# Mutating a minibinder against a Leptospira permease

The target is a permease from Leptospira.

Target sequence: MVANPKTSDTKDKSVSKDSKTKIQTSYAKNRKLKTSSVVTSSSAALPPIILKNHKGNWKPLELLWEESSGAVAPEFRYAKKYLLITDTKKIYLTRRVIKNGKLVLDETKEIQPKMYQKWMIALFEKGIHQLPMEEIPEEQVTGISYNFVTFRFSSTKSKFYYQLDEINQPNWEKKKEIIDYIERMKP

Starting binder sequence: SERLLRELRAFLRRFRGFRLRVVKMRVFREGDSYYFAMLVEIEDSSGRVRFAALQVRFRSLEEGRRQGREALRGNPAFLRALDRAFREVR

Folding the sequences together gives this model.
């Protein structure tokens, strides 16, 4: 006796392999069109990431990462906010950090195109664009951290929340890779 | 009625498997209530350090002290911080 339906649930991770067979060719977007032509052959290849539009201007990007202590007395506050945003011709990274209730970092710096390209390639390789849009969690009554990443690049959007007790959270390994990468972004 | 006990236990349970270090802990009065607050360092298995804070309102110093000591049983550093925090209430 075997084959409890649970085993098929256990195959959920291989469900991400649906893309490998890609029976349906979609088109709405350029990326979808590529999947059937690449066809499982050398697979694993990521689609090219086009960061500029036809006029050579940066496509709009907003990447926001925030971790904060929630509702606590001011001297206990902890917060970290990174915002990566494009303007038509320029890219900016804002980093703001509050620790022990004190502002310890608050800067906005222009990012060189080569660095920006490196960051965006890495984030797409980690699948930031593939995470679902998650609902906002219930208010944290006990001062538990309020933590999220919001990603908007051109028409692509994703948003996820997480708690610091990450062992039991869905998609935690992918979320952790993305969060750890964002934290290392510096001008 | 046992809110501090419940919230402290939930906090510690949430971070089972991490290394915790109390950074600061205070009990303070505001209006007709008392508040317990603490800031904790959380170290995960990869050695990365993050922070978490907890703040809980309660009504009675005697009950809050009892609940806190019960919740923090087995955690000597936290108990020392708790005893100091209740001794220094303002």
């Amino acid at each position: 006796m075997v084959a409890n339906p649970k085993t098929s649930d256990t195959k959920d991770k291989s469900v991400s392999k649906d893309s490998k067979t890609k029976i349906q060719t979609s088109y709405a977007k350029n990326r979808k069109l590529k999947t059937s032509s690449v066809v499982t052959s050398s697979s694993a290849a990521l689609p090219p990431i086009i960061l500029k539009n036809h006029k050579g201007n940066w496509k709009p990007l907003e990447l926001l990462w925030e971790e904060s202590s929630g509702a606590v007395a001011p001297e206990f506050r902890y917060a970290k906010k990174y915002l990566l945003i494009t303007d038509t011709k320029k890219i900016y990274l804002t980093r703001r950090v509050i620790k022990n209730g004190k502002l310890v970092l608050d800067e906005t710096k222009e990012i060189q195109p080569k660095m920006y390209q490196k960051w965006m390639i890495a984030l797409f390789e980690k699948g930031i664009h593939q995470l679902p849009m998650e609902e906002i969690p219930e208010e944290q009554v006990t001062g538990i951290s309020y933590n999220f990443v919001t990603f908007r690049f051109s028409s692509t959007k994703s948003k996820f929340y997480y708690q610091l007790d990450e062992i039991n959270q869905p998609n935690w390994e992918k979320k952790k890779e993305i969060i750890d990468y964002i934290e290392r972004m510096k001008p | 009625s046992e809110r501090l006990l419940r919230e402290l236990r939930a906090f510690l349970r949430r971070f089972r498997g991490f290394r915790l270090r109390v950074v600061k802990m205070r009990v303070f009065r505001e209006g007709d209530s008392y508040y317990f607050a603490m800031l904790v360092e959380i170290e995960d298995s990869s050695g990365r350090v993050r922070f978490a804070a907890l703040q809980v309102r309660f009504r009675s110093l005697e009950e809050g002290r009892r609940q806190g000591r019960e919740a923090l049983r087995g955690n000597p550093a936290f108990l020392r911080a708790l005893d100091r925090a209740f001794r220094e209430v303002r």

All structures and effects on binding described here come from computation, not from measurement.

## K24F, R50M and L54Y

The variant K24F, R50M, L54Y is predicted to bind far worse than the starting design. Binder K24 originally hydrogen-bonds to the backbone of target E75, and binder R50 forms salt bridges with target E67 and D180. Neither hydrophobic replacement can supply those bonds, which may explain the loss. The variant cannot be placed reliably on the target, so its own contacts are unknown.

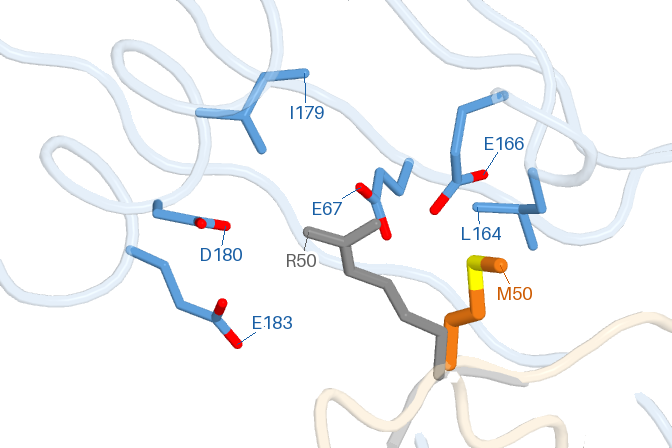
Binder R50M, overlaid on the earlier pose near target E67, L164 and D180, with the old side chain gray, the new one orange and target residues blue. These views use one predicted model apiece and draw its polar contacts as dashes; some don't hold up in repeat predictions, and the text doesn't count them.

## R14L, F51I and A52I

Together, R14L, F51I and A52I give a large predicted loss, with no dependable pose. Binder R14, in the first helix, lies against target I144 and pairs with D165, a salt bridge that leucine cannot form. In the third strand, isoleucine may also cover target Y78 and K99 less well than binder F51 does.

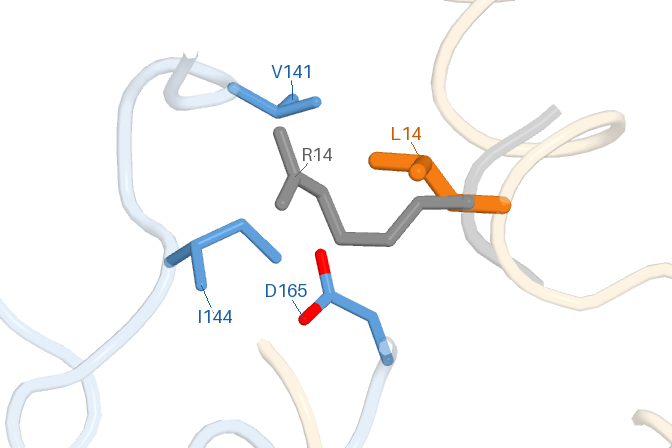
Binder R14L beside target V141, I144 and D165.

## A37K, D44H and L54Q

The combination A37K, D44H and L54Q is computed to be strongly unfavorable. Binder A37 sits against target F76, where a long, charged lysine may not fit. D44H gives up a salt bridge to target K176, although it also removes a negative charge near target E166. Without a reliable structure, these effects cannot be weighed.

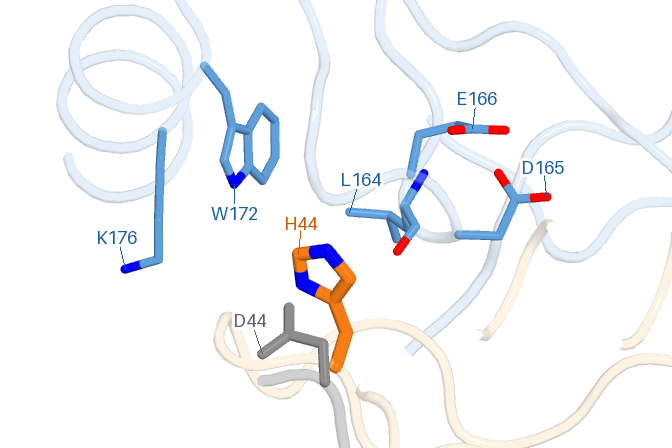
Binder D44H near target L164, E166 and K176.

## S46D, R48W and R50L

With S46D, R48W and R50L, the binder underperforms badly in silico. Its two arginines originally form salt bridges with an acidic patch made of target E67, D180 and E183. Removing both while adding an aspartate nearby plausibly spoils the charge match.

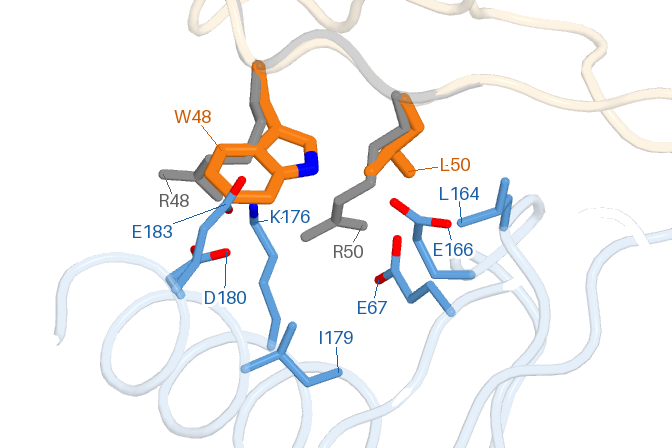
Binder R48W and R50L, overlaid on the earlier pose near target E67, D180 and E183.

## R3E, F18H and A37H

Introducing R3E, F18H and A37H is predicted to destabilize the complex greatly. Binder F18, in a loop, rests against target D165 and E166, and histidine offers a smaller, more polar surface. Binder A37 again becomes bulkier beside target F76, so crowding is possible. Binder R3 has no lasting contact to lose.

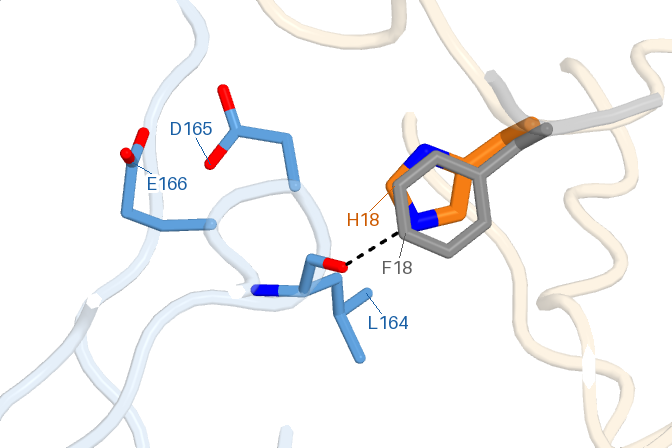
Binder F18H beside target L164, D165 and E166.

## R14L, I42T and R50E

R14L, I42T and R50E produce a large predicted loss. Glutamate at binder position 50 would face target E67 and D180, probably turning attraction into repulsion, while R14L forfeits the salt bridge to target D165. Binder I42 only grazes target L164.

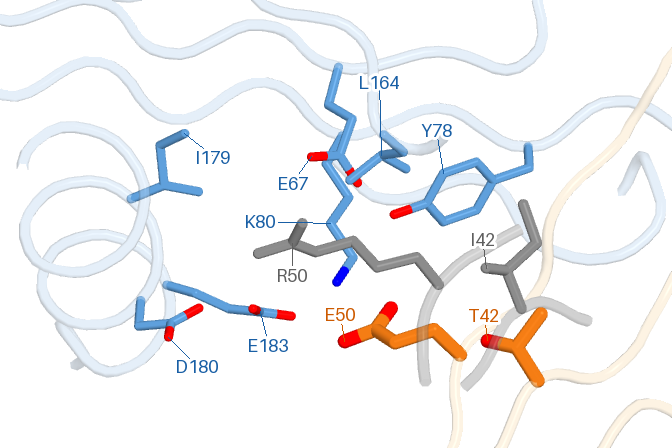
Binder R50E and I42T near target E67, L164 and D180.

## E7L, R26V and F28V

The variant carrying E7L, R26V and F28V is predicted to bind much worse, so the starting sequence remains the best design so far. In the first strand, binder R26 pairs with target E75 and lies against F76, while binder F28 touches target A73. Short, uncharged valines probably lose this hold on the target loop.

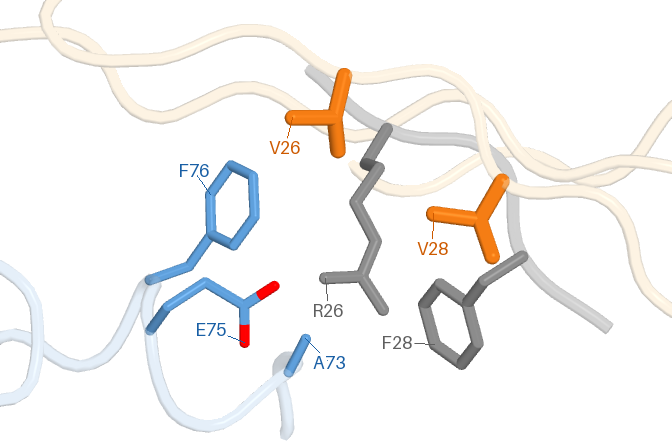
Binder R26V and F28V beside target A73, E75 and F76.

## F15R, F18M and F51Q

The variant carrying F15R, F18M and F51Q is predicted to bind better and becomes the best design so far. Binder F15 lies against target L164 and D165; arginine keeps the D165 contact and adds a salt bridge to it. Binder M18 also stays against D165, though it loses the contact with target E166.

Like the phenylalanine it replaces, binder Q51 contacts target Y78 and K99, but its amide also hydrogen-bonds to the backbone of target N100. Elsewhere, binder R50 gains a salt bridge with target E183. Giving polar target groups suitable partners plausibly explains the gain, though no single mutation can be credited.

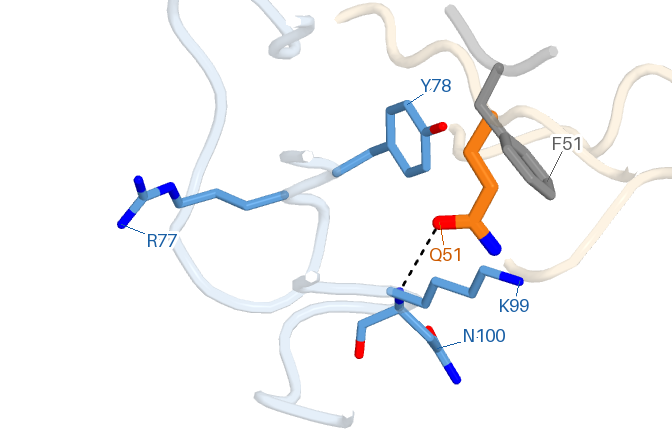
Binder F51Q among target R77, Y78, K99 and N100.

## K24R, Q51R and Q55F

Added to this new design, K24R, Q51R and Q55F are computed to be highly unfavorable and leave no trustworthy pose. All three original side chains hydrogen-bond to the target backbone: binder K24 at E75, Q51 at N100 and Q55 at A73. Such bonds need precise geometry, which longer arginines may miss and a phenylalanine ring cannot provide.

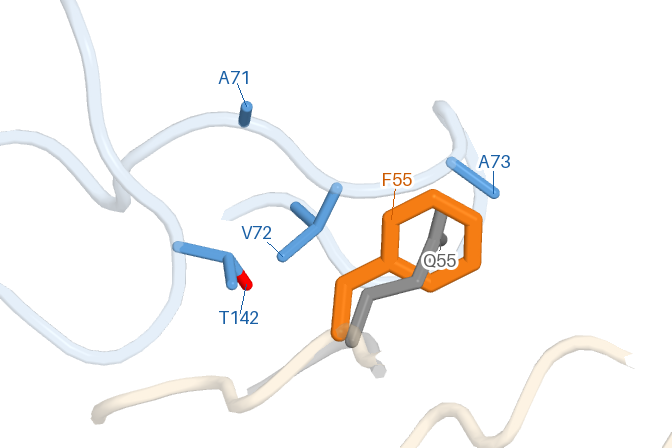
Binder Q55F, overlaid on the earlier pose near target V72, A73 and T142.

## R15F, V49R and Q51L

R15F, V49R and Q51L are predicted to destabilize the complex severely. The loss may reflect removal of two recently acquired bonds, from binder R15 to target D165 and from binder Q51 to target N100. Leucine is close to glutamine in size, but its side chain cannot hydrogen-bond.

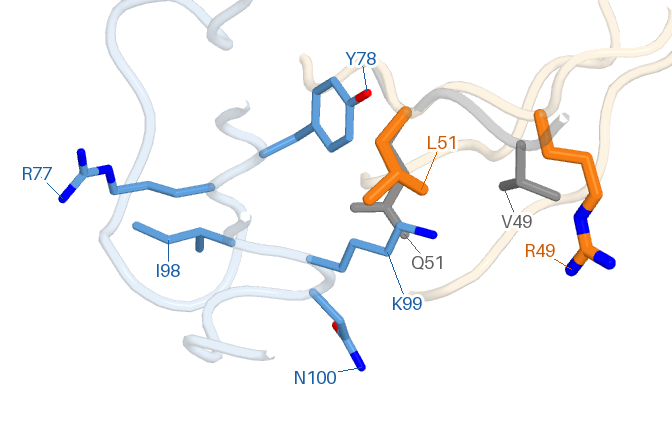
Binder Q51L and V49R, overlaid on the earlier pose near target Y78, K99 and N100.

## M18P, K24P and S33E

A binder with M18P, K24P and S33E underperforms by a wide margin in silico. Proline lacks the amine with which binder K24 bonds to target E75 and N100, and it tends to disrupt strands. At binder position 18, it may also reshape the loop that meets target D165.

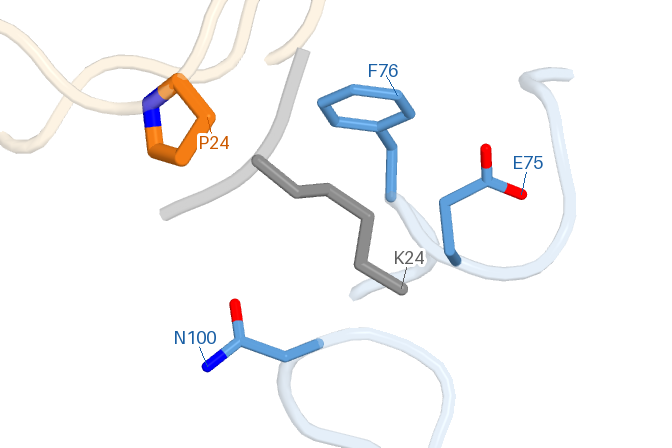
Binder K24P beside target E75, F76 and N100.

## R9S, R48S and Q51L

For R9S, R48S and Q51L, the result is a large predicted loss. Binder R9 has no steady target partner, but R48 lies against target E183, probably beyond the reach of serine. Q51L again removes the amide that bonds to target N100.

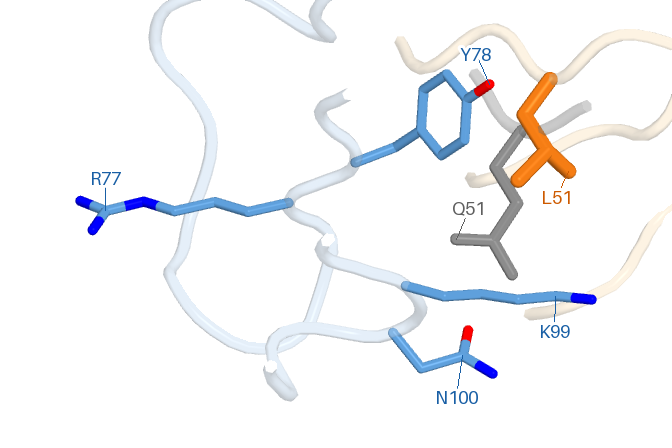
Binder Q51L among target R77, Y78, K99 and N100.

## L8I, F58S and E70R

For L8I, F58S and E70R, the result is a predicted gain, and all three are carried forward. None of these binder positions contacts the target steadily, before or after mutation. Binder R14 shifts its packing from target D165 to I144, but the contacts do not clearly explain the improvement.

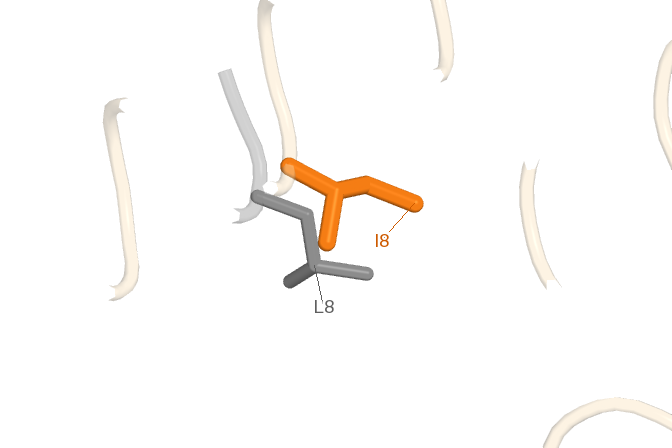
Binder L8I, with no target residue close enough to be drawn.

## V23L, V40A and D44L

The variant with V23L, V40A and D44L outperforms the best design so far in silico and replaces it. By this stage binder D44 has no steady target contact, whereas L44 settles against target L164, a natural hydrophobic pairing. V23L loses a glancing contact with target N100, and binder position 40 has no lasting partner in either form.

The pose also shifts, bringing binder R48 and R50 near the like charges of target R184 and K80, respectively. The new leucine contact may outweigh these costs, but its contribution is not isolated.

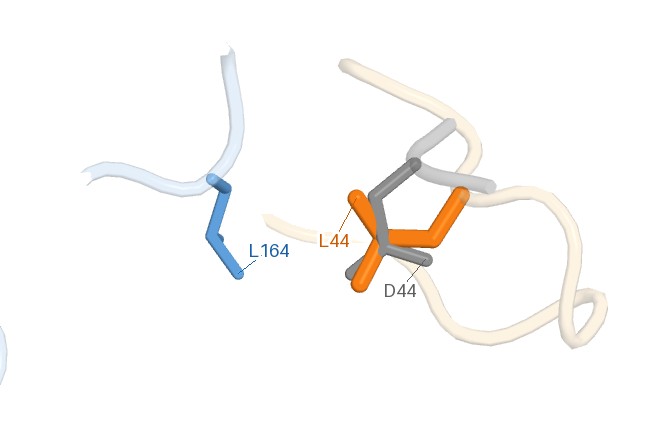
Binder D44L beside target L164.

## R14P, M18F and Q51F

On the updated design, R14P, M18F and Q51F are computed to be very unfavorable, with no reliable placement on the target. Proline may distort the helix where binder R14 meets target I144 and D165. The other two mutations restore starting residues, and Q51F sacrifices the hydrogen bond to target N100.

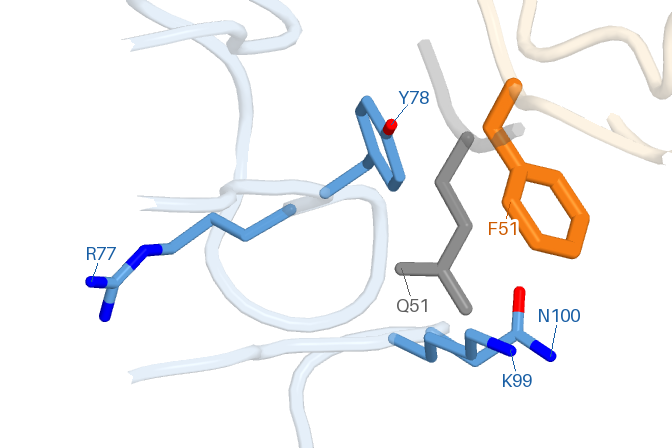
Binder Q51F among target R77, Y78, K99 and N100.

## R15F, M18F and Q51L

With R15F, M18F and Q51L, the design is predicted to bind far worse. In the best design so far, binder R15 now hydrogen-bonds to the backbone of target G143, as Q51 does to that of target N100. The hydrophobic replacements probably leave both backbone groups without these partners, and phenylalanine may fit target L164 and D165 differently from the flexible binder M18.

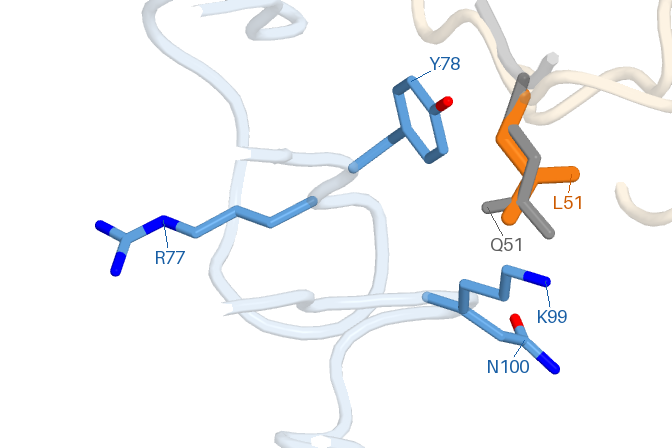
Binder Q51L, overlaid on the earlier pose near target Y78, K99 and N100.

## R50Q, Q51H and L54S

R50Q, Q51H and L54S are predicted to destabilize the complex sharply. Neutral glutamine cannot reproduce the salt bridges from binder R50 to target E67 and E183. Histidine can hydrogen-bond but may not reach target N100 as binder Q51 does, and serine offers little of the surface that binder L54 presents to target T142 and G143.

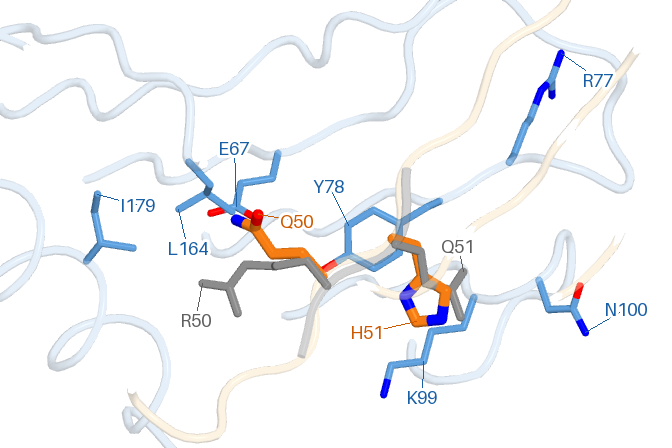
Binder R50Q and Q51H, overlaid on the earlier pose near target E67, Y78 and N100.

## The resulting design

The best design overall carries L8I, F15R, F18M, V23L, V40A, D44L, F51Q, F58S and E70R. It is predicted to bind far better than the starting design, and its interface is modelled with confidence.

Final sequence: SERLLREIRAFLRRRRGMRLRVLKMRVFREGDSYYFAMLAEIELSSGRVRQAALQVRSRSLEEGRRQGRRALRGNPAFLRALDRAFREVR

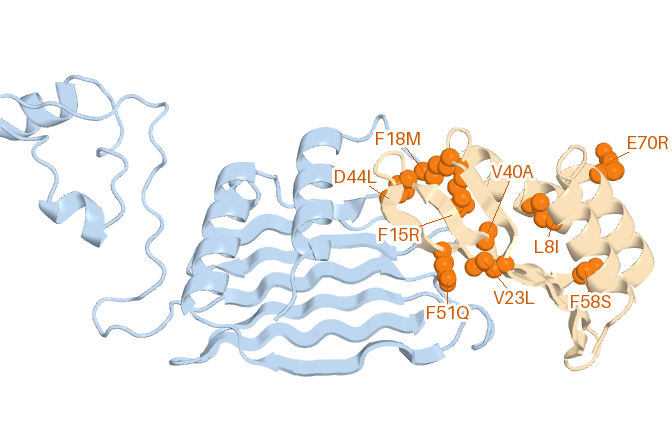
The whole final complex, with the target pale blue, the binder pale orange and side chains that differ from the start as orange spheres.

## What this target wants from a binder

The predictions favor positive side chains opposite the target's acidic residues: binder R26 at target E75, and binder R48 and R50 at the patch of target E67, D180 and E183. They also favor hydrogen-bond donors that reach the backbone of target loops, with binder R15, K24, Q51 and Q55 meeting target G143, E75, N100 and A73, respectively.

Nonpolar contacts complete the modelled interface. Small binder residues A37 and A53, along with L39, meet target F76. Binder M18 and L44 cover target L164, while binder F11, R14 and L54 lie along the target loop from T142 to I144.

Because the mutations come in groups, advice about any one position is an inference. Still, the predictions argue against neutralizing or reversing the binder's interface arginines, replacing K24 or Q51, enlarging A37, or putting proline in a contacting helix or strand. They favor a binder that offers hydrophobic side chains to nonpolar target surface while keeping polar partners for the target's charges and loop backbone.